Nanobody mutations against Sedimentisphaera thioredoxin-1

The target is thioredoxin-1 from Sedimentisphaera: MNQESKATSIKELGSRIKNGTWLVMFAAEWSSPCMRQAEILEAVEDSLREMGLKTAQLSSENFPELAERWSILAYPTILIIRNGSVKCRLIGVQSAESIWKAADRINKKQN

The starting binder is a nanobody, numbered sequentially along its chain: EVQLVESGGGVVQPGGSLRLSCVASRITLRYYLMAWYRQTPGNQRDWLATIASDGLTRYADSVKGRFTVSRDNAKNTVYLQMNSLRPEDTALYYCRDLDYGYWGQGTLVTVSS

The two are predicted to dock like this:
Amino acid sequence: MNQESKATSIKELGSRIKNGTWLVMFAAEWSSPCMRQAEILEAVEDSLREMGLKTAQLSSENFPELAERWSILAYPTILIIRNGSVKCRLIGVQSAESIWKAADRINKKQN
Amino acid sequence: EVQLVESGGGVVQPGGSLRLSCVASRITLRYYLMAWYRQTPGNQRDWLATIASDGLTRYADSVKGRFTVSRDNAKNTVYLQMNSLRPEDTALYYCRDLDYGYWGQGTLVTVSS
Repeated sequence: MNQESKATSIKELGSRIKNGTWLVMFAAEWSSPCMRQAEILEAVEDSLREMGLKTAQLSSENFPELAERWSILAYPTILIIRNGSVKCRLIGVQSAESIWKAADRINKKQN
Repeated sequence: EVQLVESGGGVVQPGGSLRLSCVASRITLRYYLMAWYRQTPGNQRDWLATIASDGLTRYADSVKGRFTVSRDNAKNTVYLQMNSLRPEDTALYYCRDLDYGYWGQGTLVTVSS
């Protein structure tokens, strides 16, 4: 049950990230910089959705294996992932414009 | 204290135009991502447009082609030019600084048929 549920959950997360373009923030709990980054991300979310991006926030405690696989060494870290491949990595607290322009640049790079 | 003040709202007929202004005090807008929203009674604020410090813009589908956001950094001002207005554009319009989350008090636009 536990091993089977864990494997299924990891597979489901990996499958979702492989579809489309995602902006994923890795955060540490109780971190003031991560809370600030989450507020900024919430503010730009509508504009990112208009570009076709989906957003997610992942805790290091809930997804330690994914954080290790993607080499997350600092928090907050934002990844922009297109069809399962990391296209951009933003380390530390990012301004709204920094996030927005990174997303716009990746969205315009088709093929 | 930081203030964003919207102005330029009013009553217009369908098909008409209005230009809204958002003037900032005690914050310099030239470095920030700015956005316009609108809100009807009982509803969430809807995002309309975003403009970057260098003038790059994005629009919601509902207003694309009819509304244009622009900025004049010398006047510390962001504009929303609204053309081909429809009754469903009737709303309270807000500008917002997306880094610090400041909102203005809004300016009312009424499009009466």

Every structure and outcome here is computed rather than measured, so effects on binding are a prediction model's estimates.

Problem: What does S53I, in the binder's CDR2, do to the starting template?

Solution: It ranks far lower. Ser53 hydrogen-bonds to the target's Glu97 through both side chain and backbone, whereas the Ile53 design has no dependable pose. Isoleucine probably costs the hydroxyl's bond and puts hydrocarbon beside a charged group.

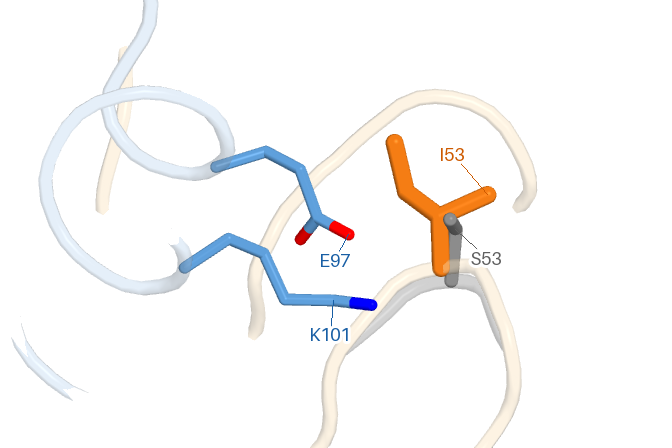
S53I near target Glu97 and Lys101, with the old side chain gray, the new one orange and target residues blue. Each close-up shows one of several predicted models, with close polar atoms joined by dashes; the text follows the consensus of the predictions, so the two can differ.

Problem: How does R58S, also in CDR2, fare?

Solution: It is inferior by the score. Arg58 rests on target Met51 and Trp100 and forms a salt bridge with Asp104, while serine keeps only Trp100. Elsewhere, binder Arg96 gains target Glu42 and Ala43, and binder Lys64 loses its salt bridge to target Glu50. Serine may be too short to cover this patch.

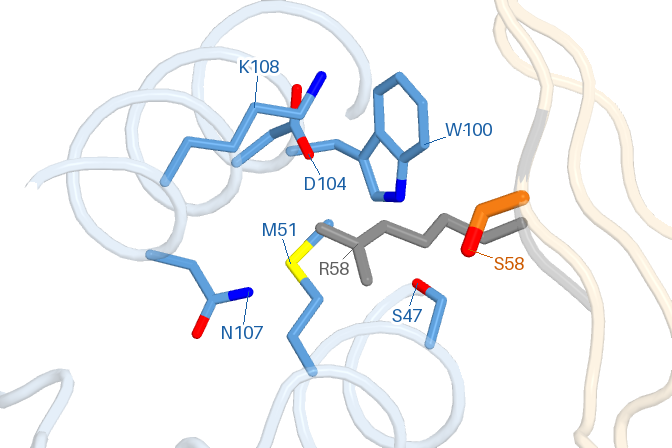
R58S with target Ser47, Met51, Trp100, Asp104, Asn107 and Lys108.

Problem: What follows from D99I in CDR3?

Solution: The design ranks much lower. Binder Asp99 lies against target Ser95 and Ala96, hydrogen-bonding to the Ala96 backbone and, through its own backbone, to Arg36. With isoleucine, no convincing complex emerges. A branched hydrocarbon likely suits this polar spot at the start of a helix poorly.

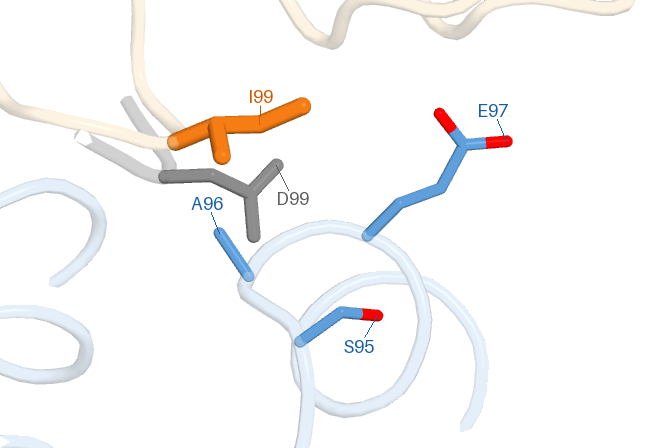
D99I beside target Ser95, Ala96 and Glu97.

Problem: What happens when T57S removes a methyl group in CDR2?

Solution: The mutant is superior by the score and becomes the template. Threonine and serine alike only graze target Trp100. Binder Arg96 gains target Ala43, but binder Arg58 leaves Met51 and nears the like-charged Lys108, and the bridge from binder Lys64 to target Glu50 disappears. These contacts do not explain the improvement.

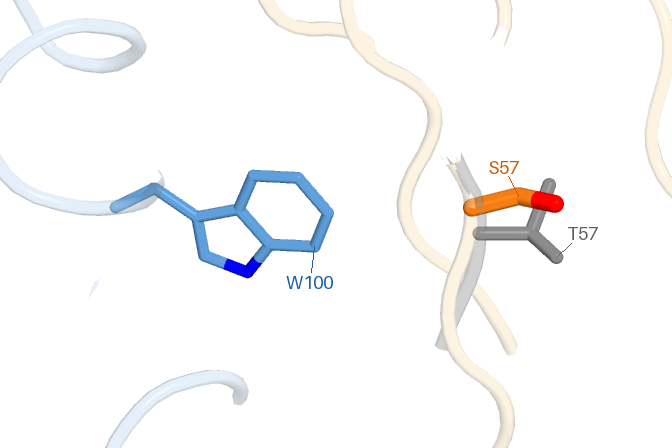
T57S next to target Trp100.

Problem: How does the template respond to L33H in CDR1?

Solution: Its rank falls sharply. Binder Leu33 nestles against target Ala96, Glu97 and Trp100, but the histidine version cannot be placed with confidence. A flat, polar ring is plausibly a poor substitute for leucine between alanine and tryptophan.

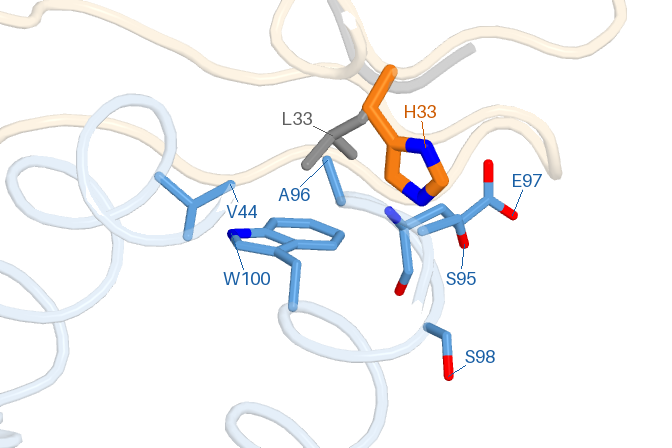
L33H laid onto the earlier pose, with target Val44, Ser95, Ala96, Glu97, Ser98 and Trp100.

Problem: What comes of A52T in CDR2?

Solution: It ranks higher and is the new template. Binder Ala52 touches target Glu97 and Trp100, and threonine keeps both while reaching Lys101. Binder Arg58 also regains Met51, and both it and binder Lys64 form salt bridges with target Glu50. The slightly larger side chain may fill spare room and settle the loop against the helix.

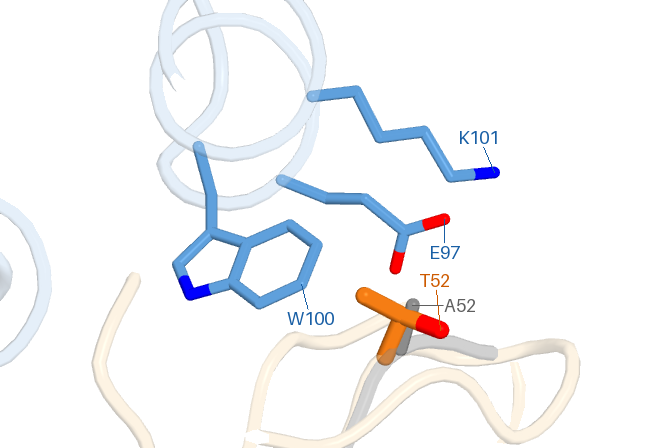
A52T against target Glu97, Trp100 and Lys101.

Problem: Where does L98Y, in CDR3, leave the design?

Solution: It lands far below the template. Binder Leu98 now touches only target Ala43, while tyrosine adds Val44 and Ala96. However, binder Arg58 and Lys64 both lose their salt bridges to target Glu50. The bulky ring may shift the nanobody, so touching more residues need not mean fitting better.

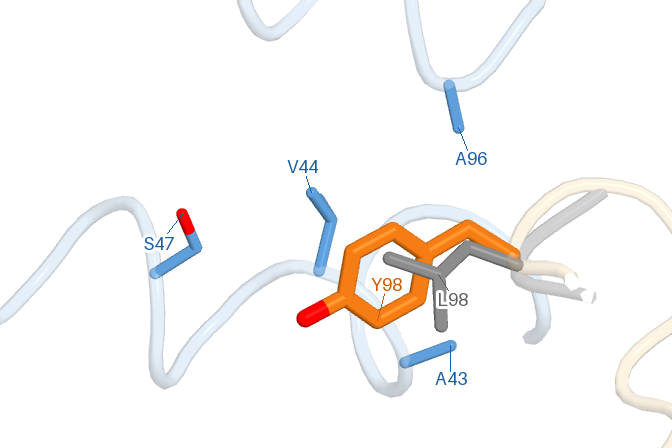
L98Y among target Ala43, Val44, Ser47 and Ala96.

Problem: What is the effect of lengthening a CDR3 acid with D99E?

Solution: The two are about level by the score, and the template keeps Asp99. Glutamate preserves the hydrogen bond to the target's Ala96 backbone, trades packing on Ala96 for Ser95, and adds a salt bridge and a backbone hydrogen bond to Arg36. Binder Arg58 also bonds to target Asn107. The additions bring no clear benefit, suggesting that the shared bond to Ala96 matters more.

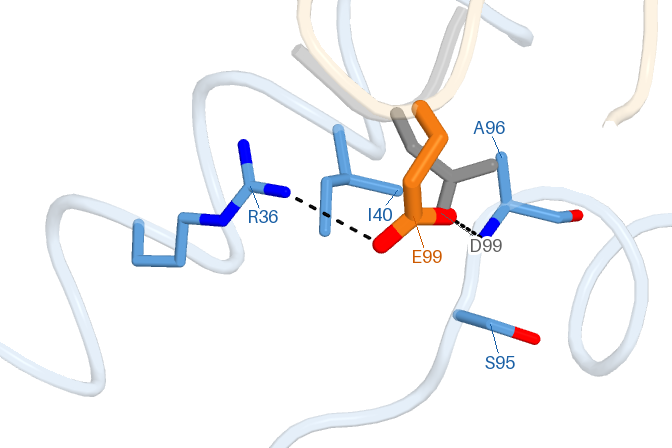
D99E with target Arg36, Ile40, Ser95 and Ala96.

Problem: How does L33N compare with the template?

Solution: It is greatly inferior by the score. Leucine's seat on target Ala96, Glu97 and Trp100 gives way to an uncertain pose. Asparagine is close to leucine in size, so its polar amide is the likelier cause.

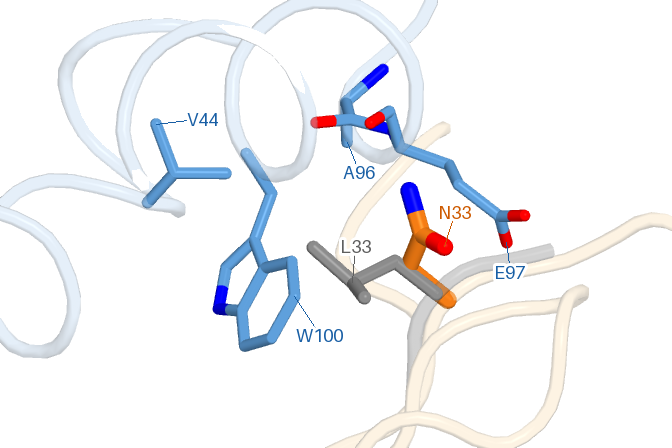
L33N laid onto the earlier pose, with target Val44, Ala96, Glu97 and Trp100.

Problem: What do Y32L in CDR1 and R58L in CDR2 do together?

Solution: The pair ranks higher, and both mutations enter the template. Binder position 32 just brushes target Glu97 before and after. At 58, leucine gives up arginine's salt bridges to target Glu50 and Asp104, keeps Met51 and Trp100, and lies against Ser47 and Glu50. Since serine fares worse here, nonpolar bulk may count for more than charge, though neither mutation is tested alone to settle the credit.

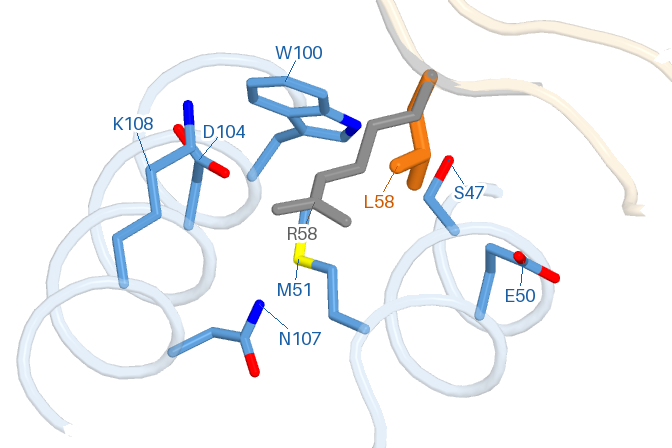
R58L with target Ser47, Glu50, Met51, Trp100, Asp104, Asn107 and Lys108.

Problem: What does shortening a CDR3 side chain with L98V bring?

Solution: The result is inferior by the score. Valine keeps leucine's contact with target Ala43 and adds Val44 and Ala96, while binder Tyr37 gains a hydrogen bond to target Asp46. The contacts offer no clear reason for the drop. With a larger and a smaller residue both ranking lower, leucine's shape may be what suits this site.

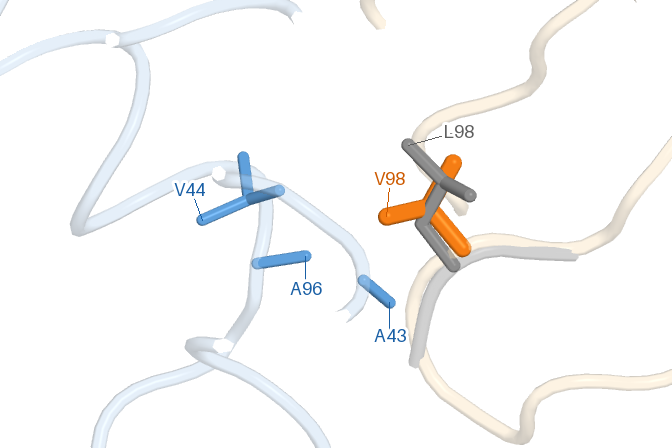
L98V beside target Ala43, Val44 and Ala96.

Problem: How do L33V in CDR1 and Y100V in CDR3 perform as a pair?

Solution: They rank far lower. Binder Val33 holds target Ala96 and Glu97 but misses Trp100, which leucine reaches. Binder Tyr100 leans on target Arg36, whereas valine there makes no lasting contact. Binder Thr52 also loses target Glu97 and Lys101. Both replacements seem too short, but their effects cannot be separated.

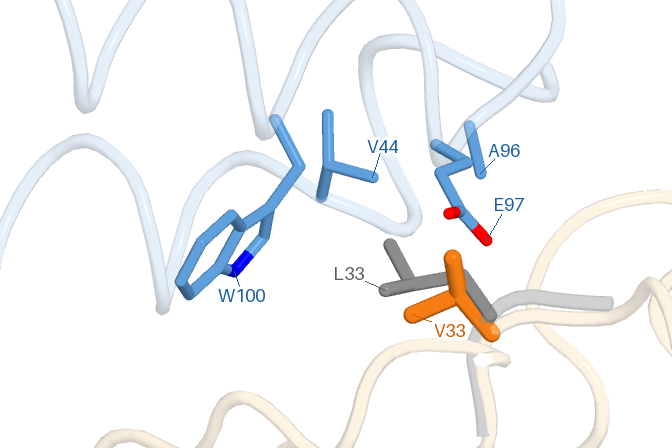
L33V with target Val44, Ala96, Glu97 and Trp100.

Problem: What happens when L33R puts a charge in CDR1?

Solution: The design is much inferior by the score. Leucine's packing on target Ala96, Glu97 and Trp100 is replaced by no reliable arrangement. Although Glu97 could in principle pair with arginine, a long, charged side chain probably fits badly in this largely nonpolar site.

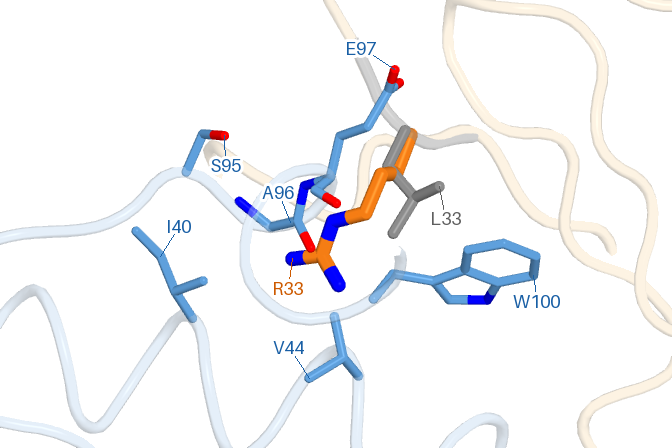
L33R laid onto the earlier pose, with target Ile40, Val44, Ser95, Ala96, Glu97 and Trp100.

Problem: What is the outcome of combining L33F in CDR1 with L98M in CDR3?

Solution: This step ranks far beneath the template. Binder Leu33 sits on target Ala96, Glu97 and Trp100, and binder Leu98 on Ala43, but the double mutant has no trustworthy pose. Both new residues are hydrophobic, which points to size or shape, although either mutation could be responsible.

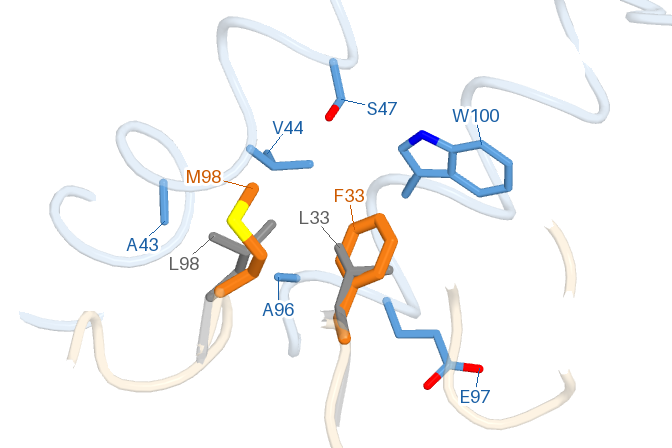
L33F and L98M with target Ala43, Val44, Ser47, Ala96, Glu97 and Trp100.

Problem: How does trimming a CDR3 side chain with D99A turn out?

Solution: It ranks lower. Binder Asp99 packs against target Ala96 and hydrogen-bonds to its backbone, while alanine scarcely reaches it. Binder Trp47 also loses target Ser47. With glutamate tolerated and both alanine and isoleucine inferior, a side chain that accepts this hydrogen bond appears useful.

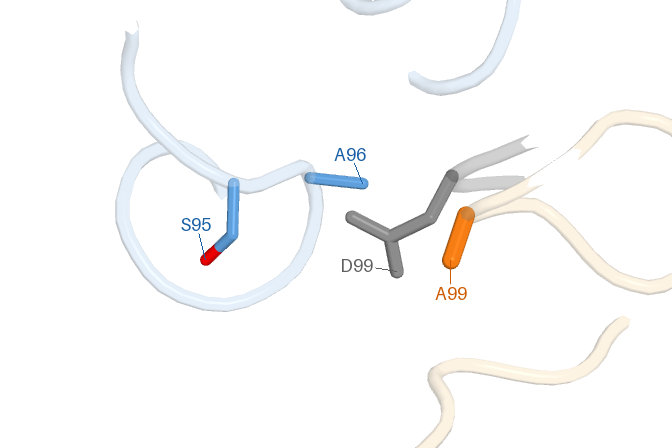
D99A near target Ser95 and Ala96.

Problem: What changes when L33I swaps leucine for its isomer in CDR1?

Solution: The rank is essentially unchanged, and the template keeps Leu33. Isoleucine meets the same target residues, Ala96, Glu97 and Trp100. The site seems to accept either branching pattern when size and nonpolar character are preserved.

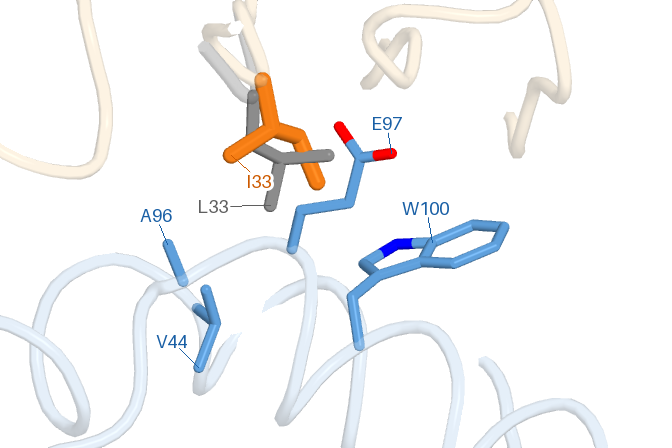
L33I against target Val44, Ala96, Glu97 and Trp100.

The best design carries Y32L, A52T, T57S and R58L. It ranks far higher than the starting nanobody, and its interface is predicted with confidence.

Its sequence is: EVQLVESGGGVVQPGGSLRLSCVASRITLRYLLMAWYRQTPGNQRDWLATITSDGLSLYADSVKGRFTVSRDNAKNTVYLQMNSLRPEDTALYYCRDLDYGYWGQGTLVTVSS

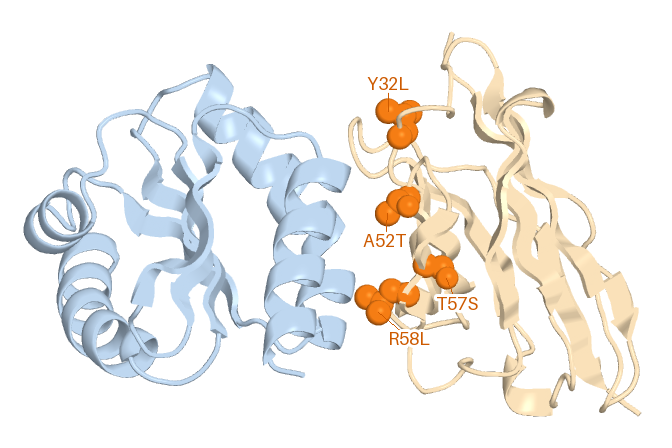
The final complex, with the target pale blue, the binder pale orange and the side chains that differ from the start as orange spheres.

The predictions favor a binder that covers the target helix bearing Ala96, Glu97, Trp100 and Lys101, along with the neighboring helical face from Arg36 to Met51. Target Trp100 is central, contacted by binder Leu33, Thr50, Thr52, Leu56 and Leu58. Binder position 33 is best served by leucine or isoleucine, position 52 by threonine over alanine, and position 98 by leucine. Leucine at 58 covers target Met51 and Trp100, though its advantage is seen only together with Leu32. Serine is preferred to threonine at 57, for unclear reasons.

Around this core, the predictions favor a small hydrogen-bonding residue at binder position 53 facing target Glu97, and an acid at 99 facing the target's Ala96 backbone. The best design also retains binder Asp54 paired with target Lys101, binder Tyr100 on target Arg36, and framework Trp47 on target Asp46, Ser47 and Glu50, though none is tested alone.

The predictions argue against polar or charged residues at binder position 33, isoleucine at 53, nonpolar residues at 99, serine at 58, and tyrosine or valine at 98. They also disfavor shrinking 33 and 100 together, or pairing Phe33 with Met98. A matching shape and polarity appear to matter more for predicted binding than extra contacts or salt bridges.